Designing a nanobody against human ribosomal protein bL21m

An arginine projects from a strand of human bL21m, a protein of the large subunit of the mitochondrial ribosome, offering a binder a charged tip, a long aliphatic stem and an accessible backbone. Around it lie other charged residues and a nonpolar stretch that extends to a helix.

The target sequence is: NSQSTSYLPGYVPKTSLSSPPWPEVVLPDPVEETRHHAEVVKKVNEMIVTGQYGRLFAVVHFASRQWKVTSEDLILIGNELDLACGERIRLEKVLLVGADNFTLLGKPLLGKDLVRVEATVIEKTESWPRIIMRFRKRKNFKKKRIVTTPQTVLRINSIEIAPCLL

The starting nanobody, 123 residues long, is: QVQLQESGGGLVQAGGSLRLSCTTSGRTGRRLEDSWFRQAPGEEREFVGAILWIDGSTYYADSVKGRFTISRDNAKNTFYLQMNSLKTEDTAVYYCAAKIYNYDDGYYWNTYWGQGTQVTVSS

Co-folded model of the target and the binder:
Amino acid sequence: NSQSTSYLPGYVPKTSLSSPPWPEVVLPDPVEETRHHAEVVKKVNEMIVTGQYGRLFAVVHFASRQWKVTSEDLILIGNELDLACGERIRLEKVLLVGADNFTLLGKPLLGKDLVRVEATVIEKTESWPRIIMRFRKRKNFKKKRIVTTPQTVLRINSIEIAPCLL
Amino acid sequence: QVQLQESGGGLVQAGGSLRLSCTTSGRTGRRLEDSWFRQAPGEEREFVGAILWIDGSTYYADSVKGRFTISRDNAKNTFYLQMNSLKTEDTAVYYCAAKIYNYDDGYYWNTYWGQGTQVTVSS
């Protein structure tokens, strides 16, 4: 096994397209991988259909943040939403949903026919007052301001899943 | 408004067979799952079996595997539960259910339930 790839006298690169520093990956048989995937999908759909998954959790993207939630969680949104208290909404951007025995990952989001996360607006309030002070080193400058921000509290009512995997 | 109606229940002797039907009426969207449940007196409602719309796969509770078969007739908006080798333990009110997804701006499924049909298996 005597091979040499050199472009300059005495030069041997430490890594190249022909000899990377990581071990060669042995790919599984594509037919076997397809069959194994189908078996896993069938098992997960069975768990969903029969209700054998326990308590669900989800990661949702909402209000420019990601939230890991389960049923009956409260989440605090640091801004005012154009929603009334008592209003029920669906959190449509679901990144993943999981249970005791499985986790389903989106690419990047799960389909809307697979998972449903519902929430209720329960409170609209304000943050605690904060004092903001500014100092300028050269001018011995000091200003004080009291600030509150609007906040919205959501309750996660339910996380539901349907057996629509392929 | 979507409605499900069971039919075909009744009295049958142990070892016998019975076929239940569940017919969907009203305006429907895409179906996700058609399923059967049962509830004996004093017990909680129990999963019996389901057929998935995405690939036609069927799933059954262990207590009925090999004896019950779910099938569907898309032209009639009807799905069936064929119950063979019935046992007295199979006596219950049988309910059909369907998960139906609406594409319109609603973007969600709901589960619809039938009213139930009594199946009594005598010894």

Every structure and every binding outcome described here is computed, and none is measured. Residues are numbered sequentially along each chain, without an antibody numbering scheme.

In the starting model, binder W109 in CDR3 lies against that arginine, target R116, and hydrogen bonds to it through its backbone. The tryptophan also touches target D113 to V115 and E160 to A162, while binder N110 makes another hydrogen bond to R116. Binder F47, L52 and Y59 gather around V49 on the target helix. Each variant is built on the best design so far, called the working design, and compared with it.

Grafting Y59M/Y107D onto the starting design leaves its predicted grip on the target about unchanged. In CDR2, Y59 rests on target K42, N45, E46 and V49 and hydrogen bonds to the K42 backbone, whereas methionine keeps only E46 and V49. In CDR3, D107 retains the backbone hydrogen bond to target R90 and replaces the tyrosine's packing against target K112 with a salt bridge. A loss at one position may offset a gain at the other, or neither may matter much. The pair is not kept.

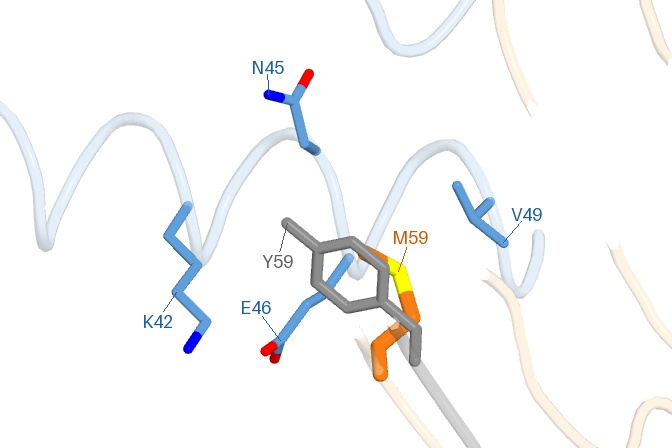
Y59M is shown with the old side chain in gray, the new one in orange, and target K42, N45, E46 and V49 in blue. Dashes in these pictures mark polar contacts in a single prediction; the text goes by what most predictions agree on, which may be fewer bonds.

Following N110Q, the nanobody is expected to bind less tightly. The CDR3 asparagine hydrogen bonds to target R116, and with glutamine the complex has no reliable predicted arrangement. Glutamine carries the same amide on a longer arm, so the extra length may fit poorly beside the arginine. The substitution is dropped.

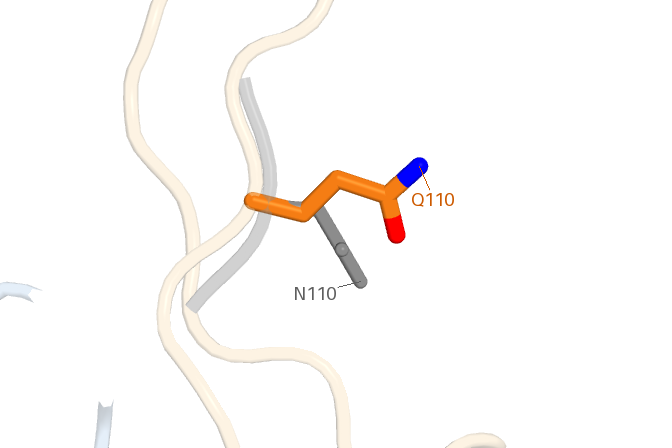
N110Q is shown with the old binder laid onto the new pose and no target residue near enough to draw.

Relative to the working design, I54K/K99M makes the modelled interaction weaker. Beforehand, I54 in CDR2 leans on target L166, and K99 in CDR3 just grazes target A162. Afterwards the binder cannot be placed with confidence, so there are no trustworthy new contacts to read and neither substitution can be blamed alone. Both are discarded.

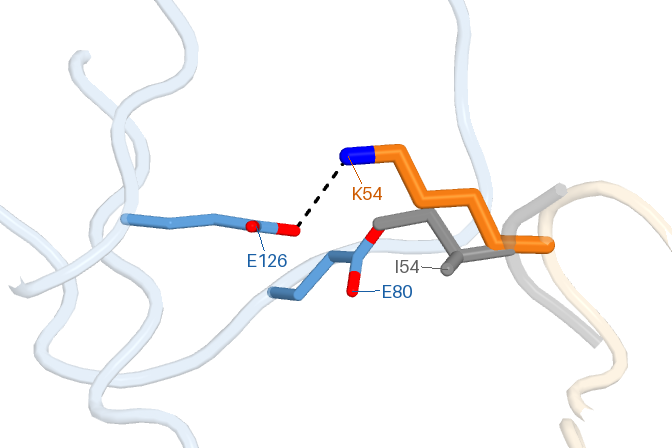
I54K is shown with target E80 and E126, the old binder overlaid on the new pose.

Incorporating K99Y alone is predicted to reduce affinity. Although the lysine only brushes target A162, replacing it leaves the binder's placement uncertain. That faint contact does not explain the loss, but a rigid ring may crowd a space that suits a flexible chain, or disturb the shape of CDR3. The lysine stays.

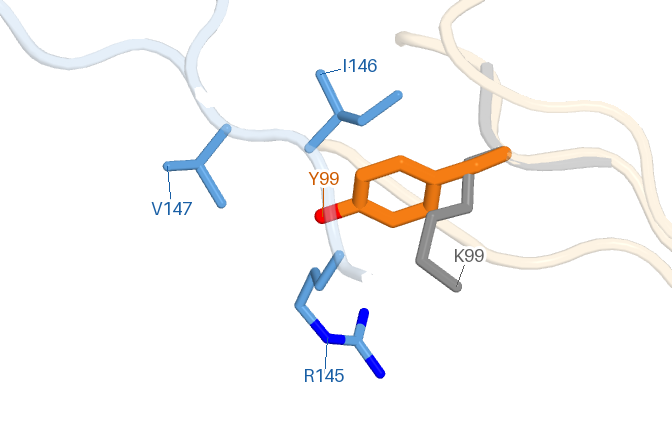
K99Y is shown with target R145, I146 and V147, the old binder overlaid on the new pose.

Grafting I54S onto the working design improves its computed grip. The small, polar serine gives up the contact with target L166 and finds no lasting partner. Elsewhere, binder K99 settles onto target A162, and binder Y108 gains a hydrogen bond to target E92 and packing against K112. Binder R30, L32 and L52 lose their respective contacts with target D113, C164 and N45. One reading is that releasing a peripheral contact lets CDR3 seat better. I54S enters the working design.

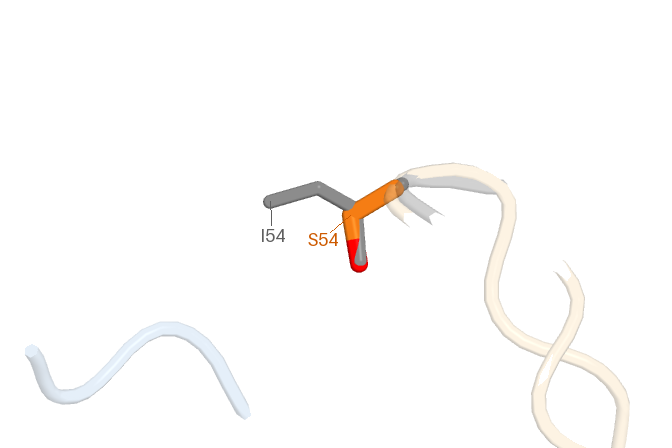
I54S is shown with the old binder laid onto the new pose and no target residue within drawing distance.

Following Y108H, the binder is predicted to hold the target about as tightly as before. The CDR3 tyrosine lies against target R90 and K112 and hydrogen bonds to E92. Histidine instead packs against target R116 and hydrogen bonds to it, while binder R30 recovers its salt bridge to target D113. This charged patch seems to accept either polar ring. With no clear gain, Y108 remains.

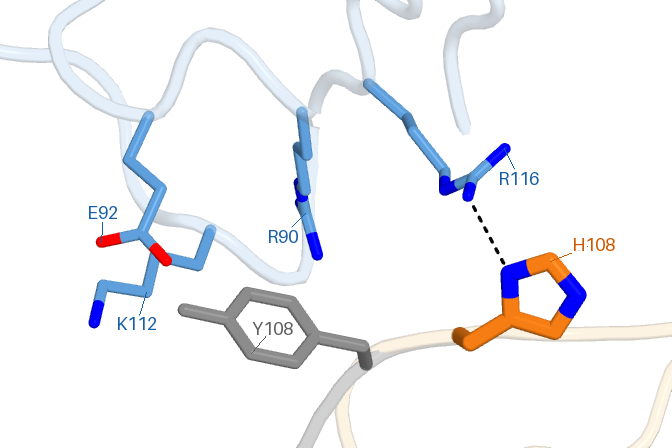
Y108H is shown among target R90, E92, K112 and R116.

Relative to the working design, E33M makes the predicted interaction stronger. The CDR1 glutamate touches target P163. Methionine keeps that contact and also reaches target V49, and neighbouring binder L32 returns to target C164. Proline and valine side chains offer a carboxylate nothing to pair with, so an uncharged residue probably costs less to bury here. The working design now carries E33M/I54S.

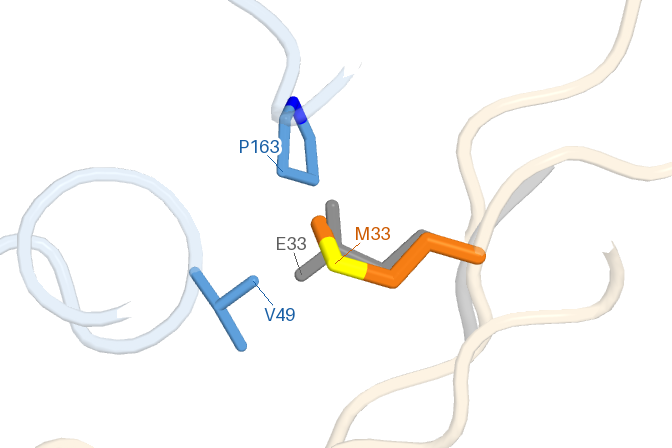
E33M is shown beside target V49 and P163.

Incorporating W109R sharply reduces predicted affinity. The tryptophan spreads across target D113, V115, R116, E160, I161 and A162 and hydrogen bonds to the D113 backbone. With arginine, no dependable binding geometry emerges. The likely reason is that arginine cannot replace the broad, flat indole, and it would also bring a positive charge close to target R116. W109 is retained.

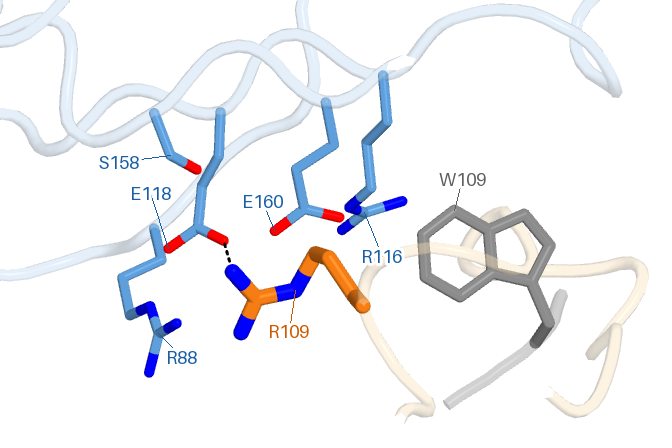
W109R is shown with target R88, R116, E118, S158 and E160, the old binder overlaid on the new pose.

Grafting K99R/N110W onto the working design greatly loosens its modelled grip. The original lysine rests on target A162 and the asparagine bonds to target R116, but the variant has no convincing docked position. Both replacements are larger, so crowding is plausible, though their effects cannot be separated. Neither is carried forward.

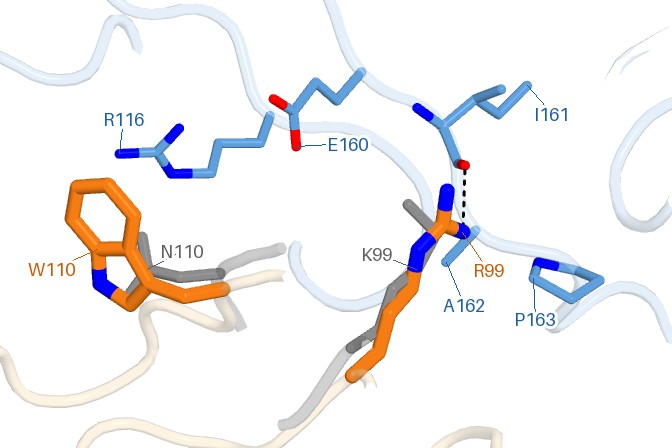
K99R/N110W is shown with target R116, E160, I161, A162 and P163.

Following A50F, the nanobody is expected to bind far less tightly. This CDR2 alanine makes only glancing contact with target V49, and phenylalanine leaves the complex without a well-defined pose. A light contact need not mean an empty pocket: binder F47, L52 and Y59 already surround that valine, and there is probably no room for another ring. A50 stays.

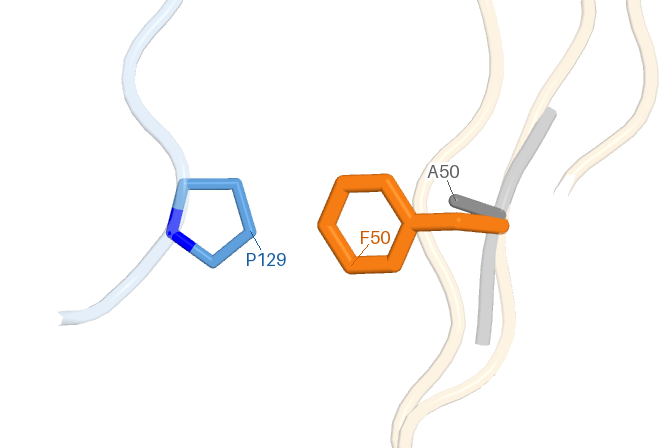
A50F is shown with target P129, the old binder overlaid on the new pose.

Relative to the working design, K99M/N110A makes the computed interaction much weaker. Methionine keeps the lysine's contact with target A162 and adds P163, while alanine gives up the hydrogen bond to target R116. Binder W109 gains contacts with target K112 and L114, but binder T111 loses its hydrogen bond to target E160, and binder L32 and L52 slip off target C164 and V49. These mixed changes do not readily explain so large a loss. The pair is rejected.

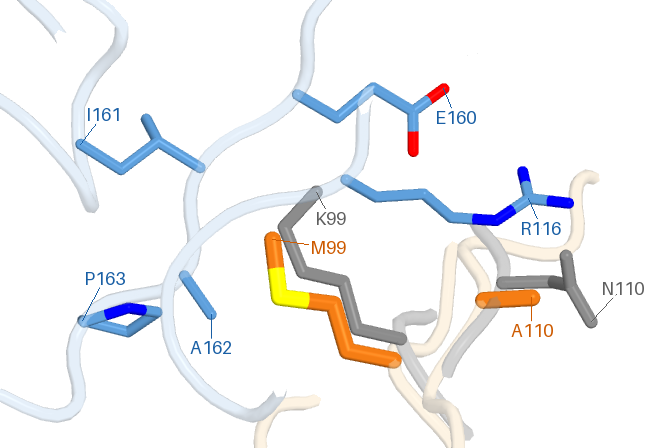
K99M/N110A is shown with target R116, E160, I161, A162 and P163.

Incorporating M33A is predicted to leave affinity about the same. Alanine still touches target P163 but no longer reaches V49, and binder R30 regains its salt bridge to target D113. This refines the reading of E33M: since a methyl group does about as well as methionine, the earlier gain probably owes more to removing the glutamate than to reaching the valine. The working design keeps M33.

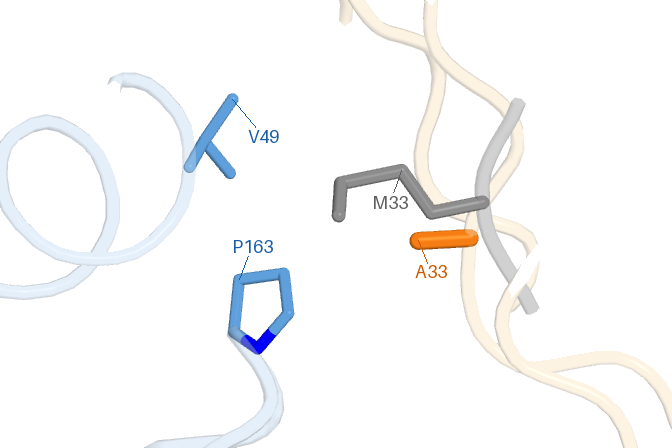
M33A is shown beside target V49 and P163.

Grafting Y101R onto the working design severely loosens its predicted grip. The CDR3 tyrosine lies against target D113, and arginine turns that contact into a salt bridge. Binder D105 also forms one with target R90. However, binder L52, K99 and T111 lose their respective contacts with target V49, A162 and E160. Exposed salt bridges often yield little once the cost of shedding water is paid, and these may come at the expense of fit elsewhere. Y101 is kept.

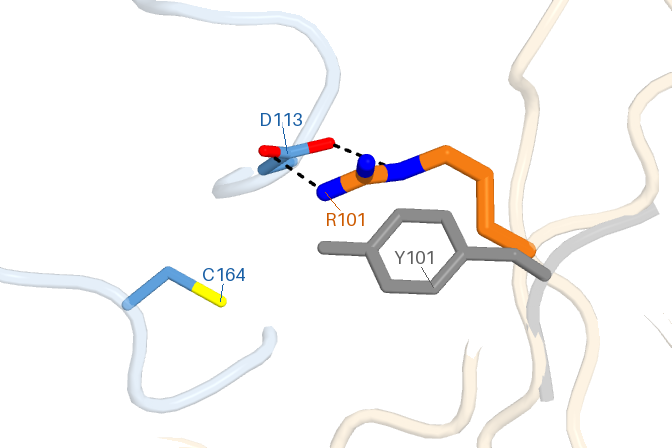
Y101R is shown with target D113 and C164.

Following N102L/N110A, the binder is predicted to bind more tightly. In CDR3, N102 has no consistent target partner, whereas leucine lightly touches target R116. A110 trades the asparagine's hydrogen bond for a similarly faint contact with R116, and binder Y101 comes away from target D113. The contacts alone do not explain the gain. Nonpolar side chains may suit the arginine's stem or the loop's shape, but neither substitution can be credited alone. Because N110A appears both here and in the much poorer K99M/N110A, its hydrogen bond looks dispensable, and suspicion for that earlier loss shifts toward K99M. N102L and N110A are both adopted.

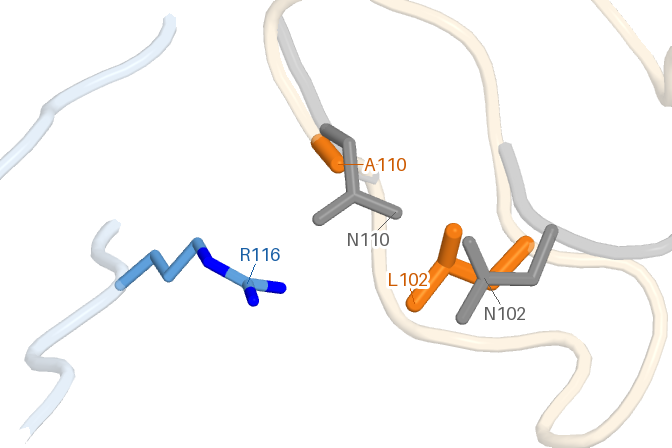
N102L/N110A is shown beside target R116.

The best design overall is therefore E33M/I54S/N102L/N110A. It is predicted to bind far better than the starting nanobody, with moderate confidence in the modelled interface.

Its sequence is: QVQLQESGGGLVQAGGSLRLSCTTSGRTGRRLMDSWFRQAPGEEREFVGAILWSDGSTYYADSVKGRFTISRDNAKNTFYLQMNSLKTEDTAVYYCAAKIYLYDDGYYWATYWGQGTQVTVSS

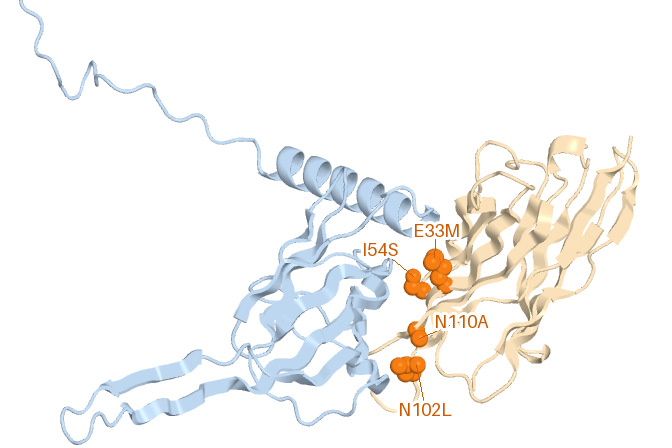
The whole final complex is shown with the target in pale blue, the binder in pale orange, and the side chains that differ from the start as orange spheres.

Against this target, the predictions favor an interface centred on a tryptophan at binder position 109, lying across target R116 and E160 to A162. Beside it, binder T111 hydrogen bonds to target E160, and a polar ring at 108, either tyrosine or histidine, meets the charged patch. Binder L32, M33, F47, L52 and Y59 cover the largely nonpolar surface around target V49 and P163, where an uncharged residue at 33 appears to matter more than its length. The models also prefer serine to isoleucine at binder position 54, and favor leucine at 102 together with alanine at 110.

They favor keeping binder K99, since every variant that replaces it fares worse, although only K99Y tests it alone. They argue against a bulky ring at binder position 50, side chains larger than asparagine at 110, and arginine in place of the aromatics at 101 and 109. On this surface, predicted binding seems to depend more on how well CDR3 fits than on adding salt bridges or preserving every hydrogen bond.